Student: The target is pyruvate kinase from Clostridium: MSEKYIIDRVEGTFAIVENEAGEMQEIPLKNIKGEFKEGDILVKVNEYFEIDVISTLKRKSQIKSDMEDMWRE

The starting nanobody, numbered sequentially along its chain, is: QVQLVESGGGLVQPGGSLRLSCAASGFTISDYHMTWVRQAPGKGPEWIATIMKTGKTFYADSTKGRFTISRDNAKNTLYLQMTSLKPEDTALYYCARVELIKNRGLIFAYRGPGTQVTVSS

Structure prediction before any mutation:
């Protein structure tokens, strides 16, 4: 069981994320493992955050333009 | 060179079943998360199912309980078993490799030509 965070934007060395309560908070970029983009969903694993692939897919699947942009050429 | 080739589509009556295949070459499918995506004419792409490299599987709500994603690592092949097919399942079905790319985030890579599934009376 883990709380999920939606990446809203990057400011300096922090990602601004929205938690499940709708509250904004900051996560240092150094604490995020792997590549990410605005709209991706993070999950906390011990001391760091990583992309929740399935949650991100489910969220993107509800937005037509996000799904069209998923193809790598 | 990386390639994915989908096959197994066809014309089927409502309630019928089909098994789609996705033959991979140039990489080992168990090293990546793999996904099925479909697209009906005039509509946007729709995520169907993903098998994680760990083997865990996940499904979109629209196909949950009717479709099963699987893989055969010895044949380097991904499958989609479809049952209880409905006219709204009519679409071109693609398999793809899931990647996380710098400045792009989560993306689908190396889709094949797709395989057509048509569900009609």
């Amino acid at each position: 069981m883990s709380e999920k965070y939606i990446i809203d934007r990057v400011e300096g060395t922090f990602a601004i994320v929205e938690n499940e309560a709708g509250e904004m908070q900051e996560i240092p970029l150094k604490n995020i493992k792997g590549e990410f983009k605005e709209g991706d969903i993070l999950v906390k694993v011990n001391e760091y955050f990583e992309i929740d692939v399935i949650s991100t897919l489910k969220r993107k699947s509800q937005i037509k333009s996000d799904m069209e942009d998923m193809w790598r050429e | 060179q990386v390639q994915l080739v989908e096959s197994g589509g066809g014309l089927v009556q409502p309630g019928g079943s089909l098994r789609l295949s996705c033959a991979a070459s140039g990489f080992t499918i168990s090293d990546y998360h793999m996904t099925w995506v479909r697209q009906a004419p005039g509509k946007g792409p729709e995520w169907i199912a993903t098998i994680m490299k760990t083997g865990k599987t996940f499904y979109a709500d629209s196909t949950k309980g009717r479709f099963t994603i699987s893989r055969d690592n010895a044949k380097n092949t991904l499958y989609l078993q479809m049952t209880s097919l409905k006219p709204e399942d009519t679409a071109l079905y693609y398999c793809a490799r899931v990647e996380l790319i710098k400045n792009r985030g989560l993306i689908f890579a190396y889709r094949g030509p797709g395989t057509q599934v048509t569900v009609s009376s």

Tutor: All structures and effects here are model predictions, untested by experiment.

Student: The binder's Gly105, in CDR3, grazes target Phe36, Lys37 and Asp40. Does Gly105→Met do anything to binding at all?

Tutor: Yes, it weakens predicted binding. No reliable pose emerges; perhaps a long side chain lacks room there.

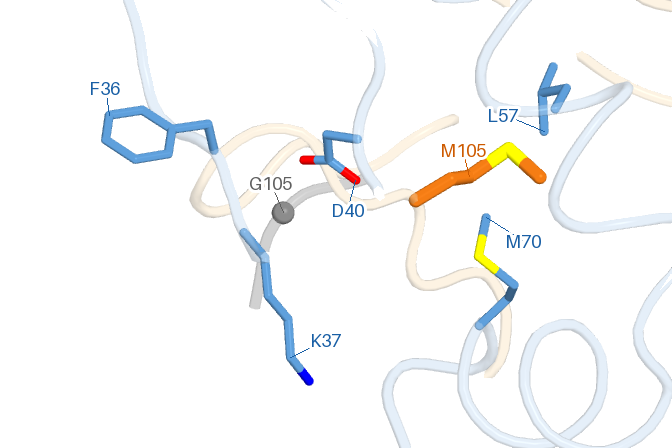
Gly105→Met overlaid on the earlier pose near target Phe36, Lys37 and Asp40, with the old residue gray, the new orange and the target blue. Dashes in these pictures mark polar contacts in a single prediction; the text goes by what most predictions agree on, which may be fewer bonds.

Student: Binder Ile101 brushes target Glu35 and Arg72, and binder Ala109 rests against that arginine. How's binding affected by Ile101→His/Gly105→His/Ala109→Trp?

Tutor: Negatively, the model suggests, with no clear pose. Both mutants that enlarge Gly105 lose ground, though here the other mutations may contribute.

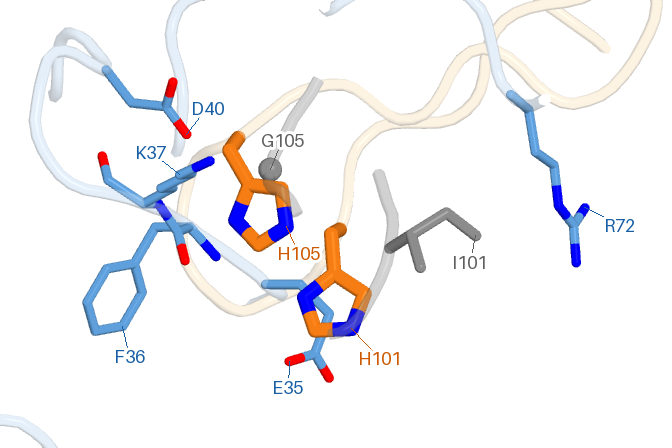
Gly105→His and Ile101→His overlaid on the earlier pose near target Glu35, Lys37 and Arg72.

Student: Binder Thr50 touches target Ile54, Leu100 touches target Ile51, and Arg104 hydrogen-bonds to the target backbone at Asp69 and Trp71. Does Thr50→Pro/Leu100→Phe/Arg104→Asn weaken the interaction?

Tutor: Yes, it's predicted to, and the pose is uncertain. Proline may distort a strand, or asparagine may not reach arginine's partners.

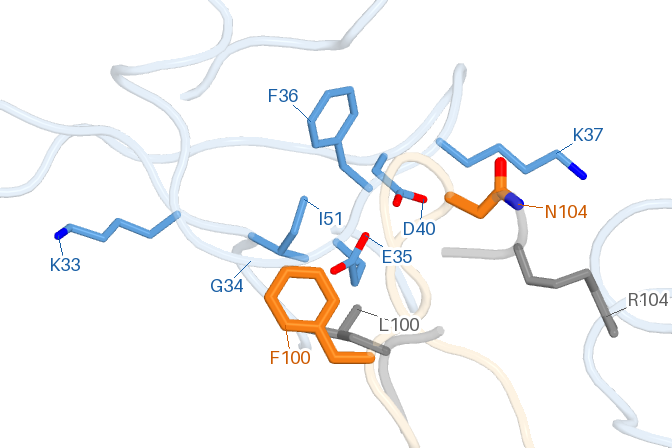
Arg104→Asn and Leu100→Phe overlaid on the earlier pose near target Glu35, Lys37 and Ile51.

Student: Does Leu100→Tyr alone, replacing that CDR3 contact with target Ile51, outperform the working design?

Tutor: Yes, it outperforms in the predictions and becomes the working design. Tyrosine lies against target Glu35, Phe36 and Asp40, hydrogen-bonding to Asp40 and the Lys37 backbone. A ring with a hydroxyl probably suits this partly polar patch, outweighing binder Leu106's lost contact with target Met70.

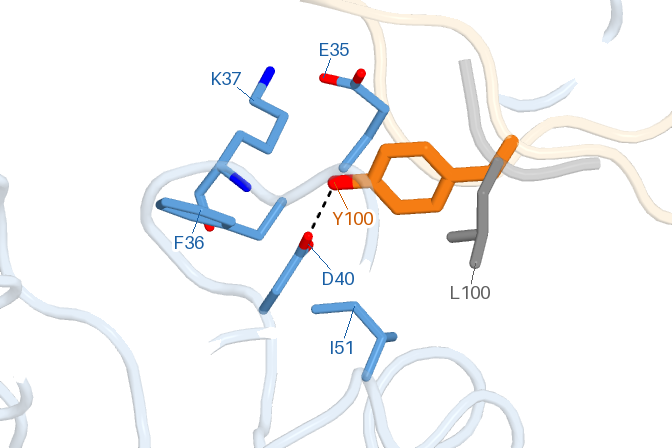
Leu100→Tyr with target Glu35, Phe36, Lys37, Asp40 and Ile51.

Student: Binder Phe108, in CDR3, nestles among target Leu57, Met67, Met70 and Trp71, pairing backbones with Met70 and Arg72. Is the Phe108→His mutant a stronger or weaker binder than the working design?

Tutor: Much weaker, by prediction, with no dependable pose. Histidine is probably too small and polar for this hydrophobic cluster.

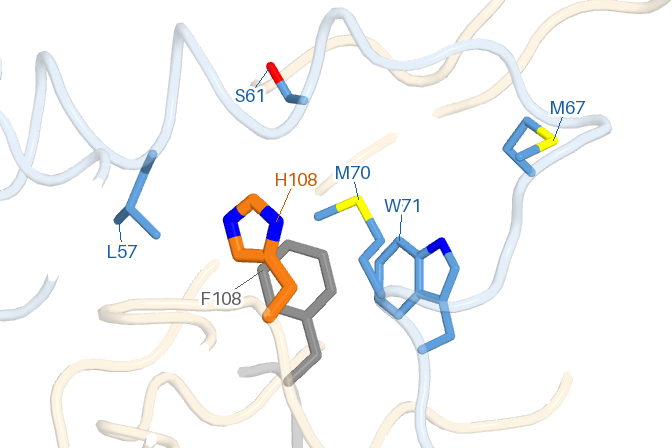
Phe108→His with target Leu57, Met67, Met70 and Trp71.

Student: Binder Glu99 forms a salt bridge with target Arg72. Does Glu99→Tyr do anything to binding?

Tutor: Yes, it sharply weakens modelled binding and leaves the pose unresolved. Losing the charge pair, adding a bulky ring, or both could be responsible.

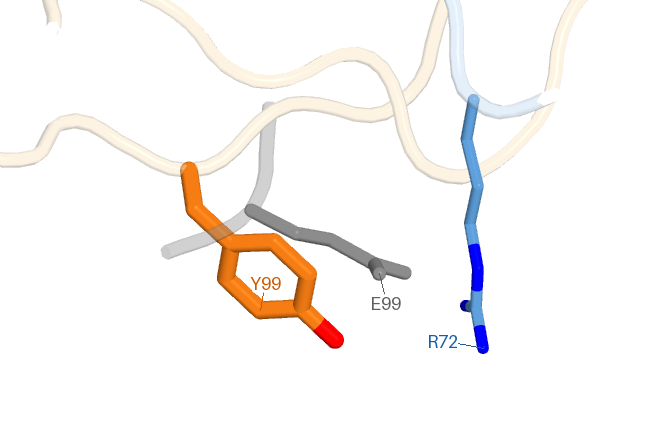
Glu99→Tyr overlaid on the earlier pose near target Arg72.

Student: Binder Tyr59, in CDR2, only skims target Lys58. How's binding affected by Tyr59→Gln?

Tutor: It isn't, really, in the predictions, so tyrosine stays. Glutamine skims the same lysine, suggesting a peripheral position, though binder Trp47 loses contact with target Leu57.

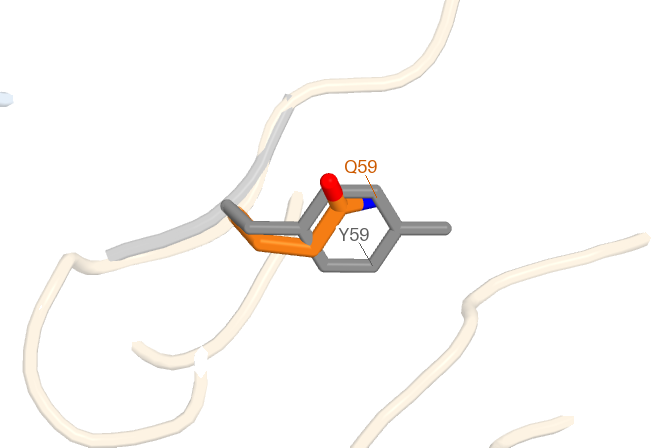
Tyr59→Gln, with no target residue close enough to draw.

Student: Back in the target's hydrophobic cluster, does Phe108→Leu weaken the interaction?

Tutor: Yes, the computed interaction weakens, without a trustworthy pose. Leucine is hydrophobic too, so the ring's size or flatness probably matters.

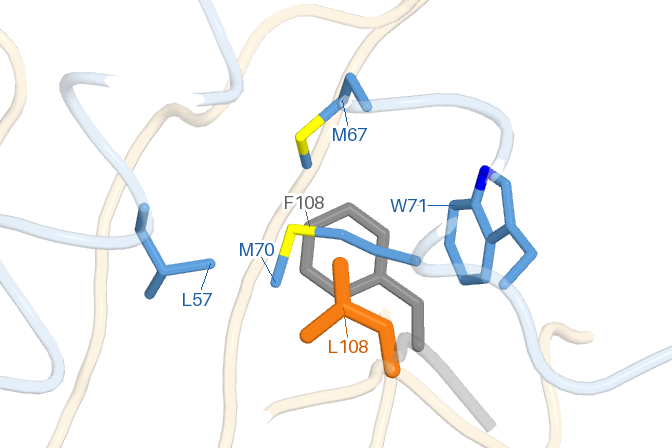
Phe108→Leu with target Leu57, Met67, Met70 and Trp71.

Student: Does Phe108→Trp, in the same cluster, outperform the working design?

Tutor: No, they're predicted to perform alike, and phenylalanine stays. Tryptophan retains target Met67, Met70 and Trp71 but loses Leu57 and the Arg72 backbone bond. Its broader ring may compensate.

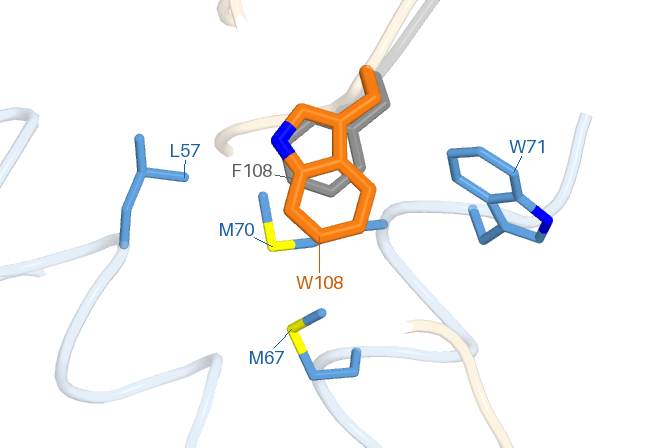
Phe108→Trp with target Leu57, Met67, Met70 and Trp71.

Student: Binder Lys102 meets target Glu35, Arg104 bonds to the target backbone, and Ala109 touches target Arg72. Is Lys102→Glu/Arg104→Leu/Ala109→Gln stronger or weaker?

Tutor: Far weaker, the model predicts, with no settled pose. Glutamate may repel target Glu35, and leucine cannot make arginine's side-chain hydrogen bonds, but neither effect is isolated.

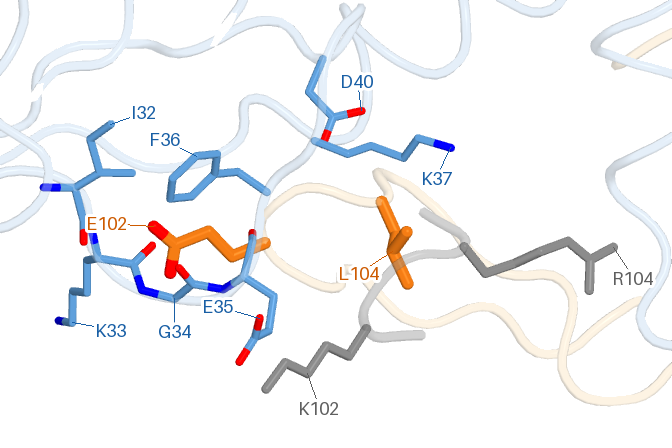
Arg104→Leu and Lys102→Glu overlaid on the earlier pose near target Glu35, Lys37 and Asp40.

Student: Binder Phe58, in CDR2, leans on target Ile54. Does Phe58→Ala do anything at all?

Tutor: Yes, it strengthens predicted binding and joins Tyr100 in the working design. Alanine still touches Ile54, while binder Thr50 replaces Trp47 against target Leu57. Removing the ring may let this face settle better against the target helix.

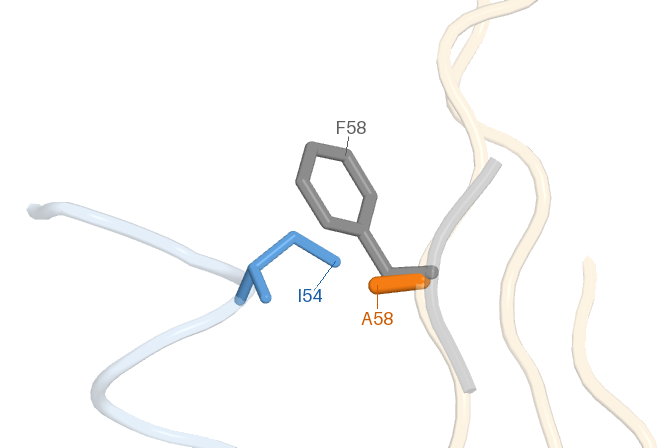
Phe58→Ala with target Ile54.

Student: Binder Leu106 lies along target Val53, Thr56 and Leu57, between the binder's backbone-binding Arg104 and cluster-filling Phe108. How's binding affected by Arg104→Leu/Leu106→Ile/Phe108→Leu?

Tutor: Negatively, by prediction. Leu104 loses arginine's hydrogen bonds, Ile106 trades target Val53 for Met70, and Leu108 misses target Leu57 and Met67. Binder Glu99's salt bridge also goes, so several losses could contribute.

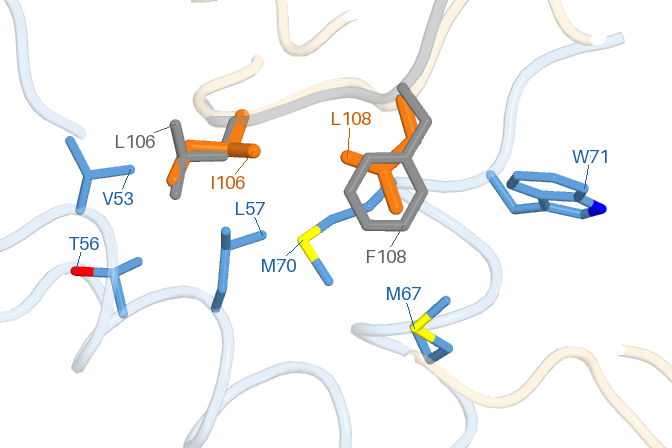
Phe108→Leu and Leu106→Ile with target Val53, Thr56, Leu57, Met70 and Trp71.

Student: With Ala58 in place, does Phe108→Leu alone in that cluster weaken the interaction?

Tutor: Yes, greatly, in the model. Leucine keeps both backbone bonds but loses target Leu57 and Met67, suggesting it underfills the site. Binder Tyr100 also loses target Phe36 and its bond to Lys37. The contacts don't clearly explain why the triple mutant suffers less.

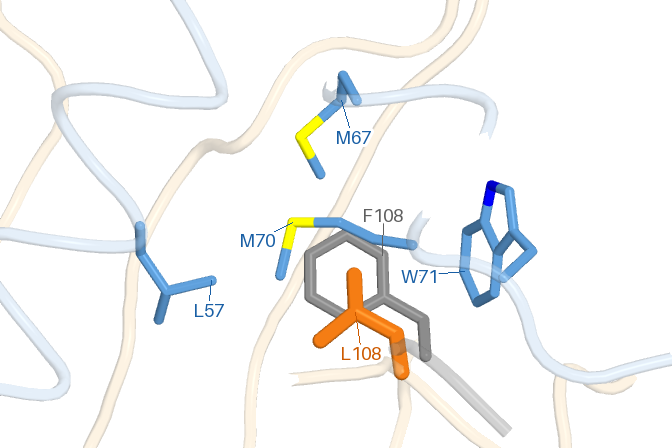
Phe108→Leu with target Leu57, Met67, Met70 and Trp71.

Student: Binder Tyr110 just reaches target Arg72, while Tyr100 holds the polar patch and Phe108 the cluster. Does Tyr100→His/Phe108→Ile/Tyr110→Glu outperform the working design?

Tutor: No, it's expected to underperform badly, and no convincing pose appears. Shrinking the side chains at 100 and 108 plausibly loosens two anchors at once.

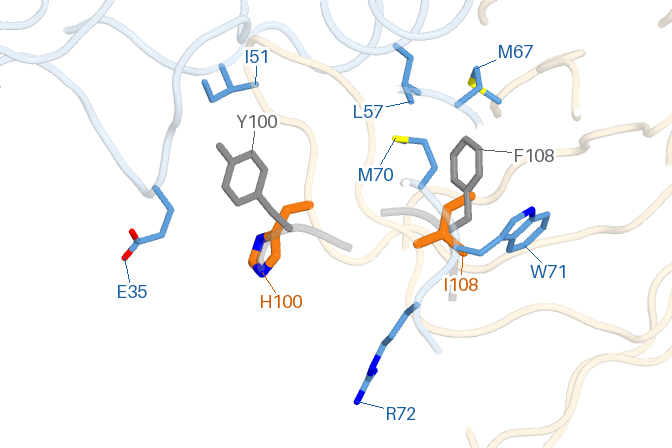
Phe108→Ile and Tyr100→His overlaid on the earlier pose near target Glu35, Ile51, Met70 and Trp71.

Student: Binder Ile107 sits against target Arg72, near the target stretch that Arg104 and Phe108 grip. Is Arg104→Ser/Ile107→Leu/Phe108→Thr stronger or weaker?

Tutor: Much weaker, as computed, with the pose in doubt. Small, polar threonine probably suits the cluster poorly, though the other mutations may share the blame.

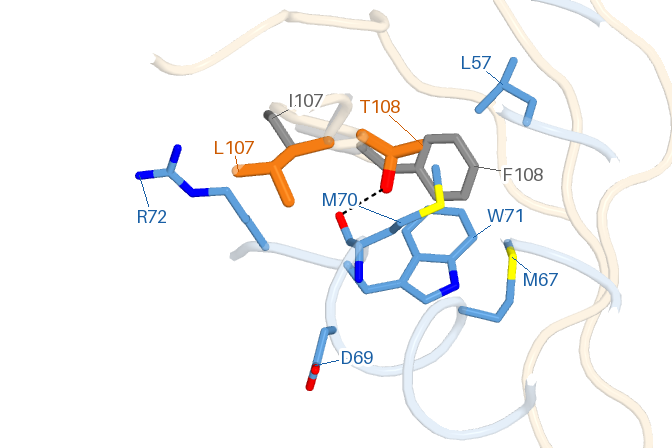
Phe108→Thr and Ile107→Leu with target Leu57, Met67, Met70, Trp71 and Arg72.

Student: Binder His33, in CDR1, touches target Val53, Phe108 fills the cluster, and Tyr110 grazes target Arg72. Does His33→Asn/Phe108→Tyr/Tyr110→Arg do anything to binding?

Tutor: Yes, it strengthens modelled binding, and all three enter the working design. Tyr108 keeps the cluster's side-chain contacts, Arg110 lies against target Trp71 and forms a salt bridge with Glu73, and Asn33 hardly reaches target Val53. Binder Val37, Pro45 and Val98 gain hydrophobic contacts. These gains may outweigh losses that include binder Glu99's salt bridge, but no single mutation can take the credit.

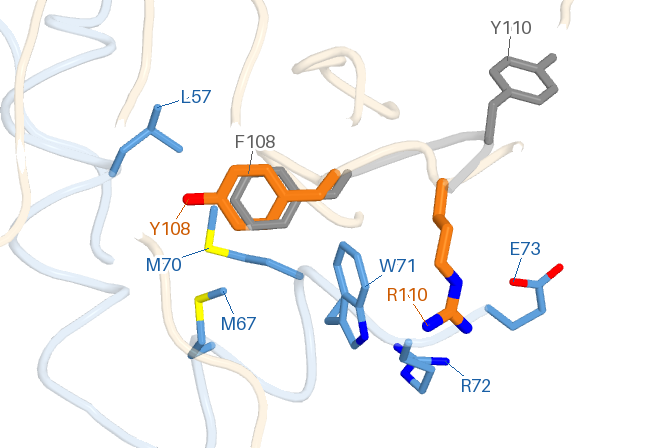
Phe108→Tyr and Tyr110→Arg with target Leu57, Met67, Met70, Trp71 and Glu73.

Student: Binder Lys102 still rests against target Glu35. How's binding affected by Lys102→Asn?

Tutor: Very negatively, in the predictions, with no reliable pose. Lysine's reach and positive charge probably matter beside that acidic residue.

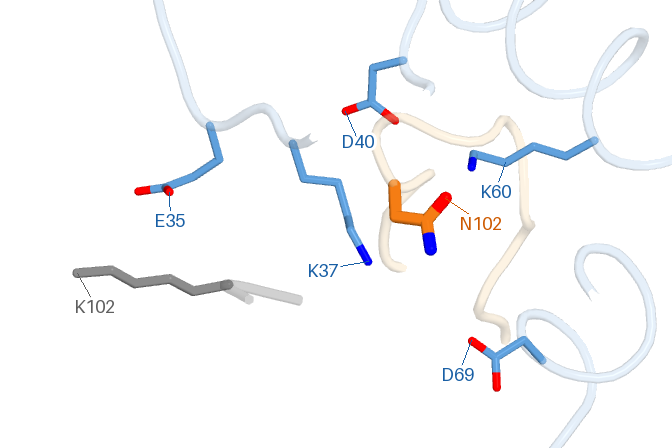
Lys102→Asn overlaid on the earlier pose near target Glu35, Lys37 and Asp40.

Student: Binder Tyr100 bonds to the polar patch, Leu106 touches target Thr56 and Leu57, and Arg110 pairs with target Glu73. Does Tyr100→Asn/Leu106→Tyr/Arg110→Ala weaken the interaction?

Tutor: Yes, severely, the model suggests, and the pose is unclear. Asparagine may fall short, tyrosine may crowd the helix, and alanine cannot form a salt bridge; their effects can't be separated.

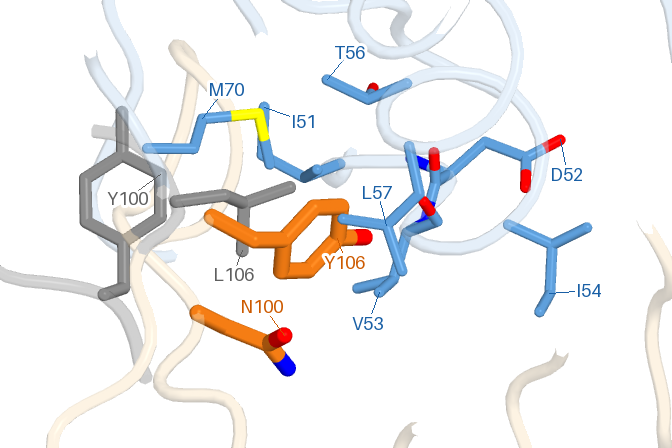
Leu106→Tyr and Tyr100→Asn overlaid on the earlier pose near target Ile51, Val53, Thr56 and Leu57.

Student: Which design comes out best overall?

Tutor: The one carrying His33→Asn/Phe58→Ala/Leu100→Tyr/Phe108→Tyr/Tyr110→Arg: QVQLVESGGGLVQPGGSLRLSCAASGFTISDYNMTWVRQAPGKGPEWIATIMKTGKTAYADSTKGRFTISRDNAKNTLYLQMTSLKPEDTALYYCARVEYIKNRGLIYARRGPGTQVTVSS

It's predicted to be far better than the start, with moderate confidence in its interface.

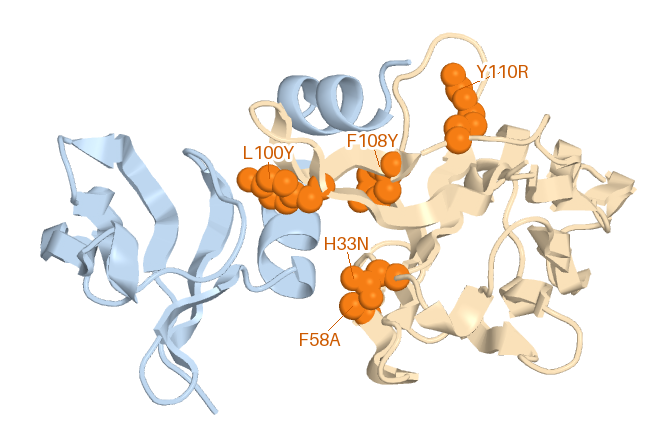
The whole final complex, target pale blue and binder pale orange, with side chains that differ from the start as orange spheres.

Student: So what does this target want from a binder?

Tutor: The predictions favor a large aromatic ring at binder position 108, against target Leu57, Met67, Met70 and Trp71, and tyrosine at 100, hydrogen-bonding to target Asp40 and the nearby backbone. They also favor lysine at 102 beside target Glu35, and a small residue at 58 against target Ile54. Binder Arg104, Leu106 and Arg110 look useful, though they change only in combinations, and framework Val37, Pro45, Trp47 and Tyr94 add packing around target Met67 and Trp71.

On the binder, the predictions argue against smaller or nonaromatic side chains at 108, bulk at 105, tyrosine at 99 and giving up the long, positive side chain at 102.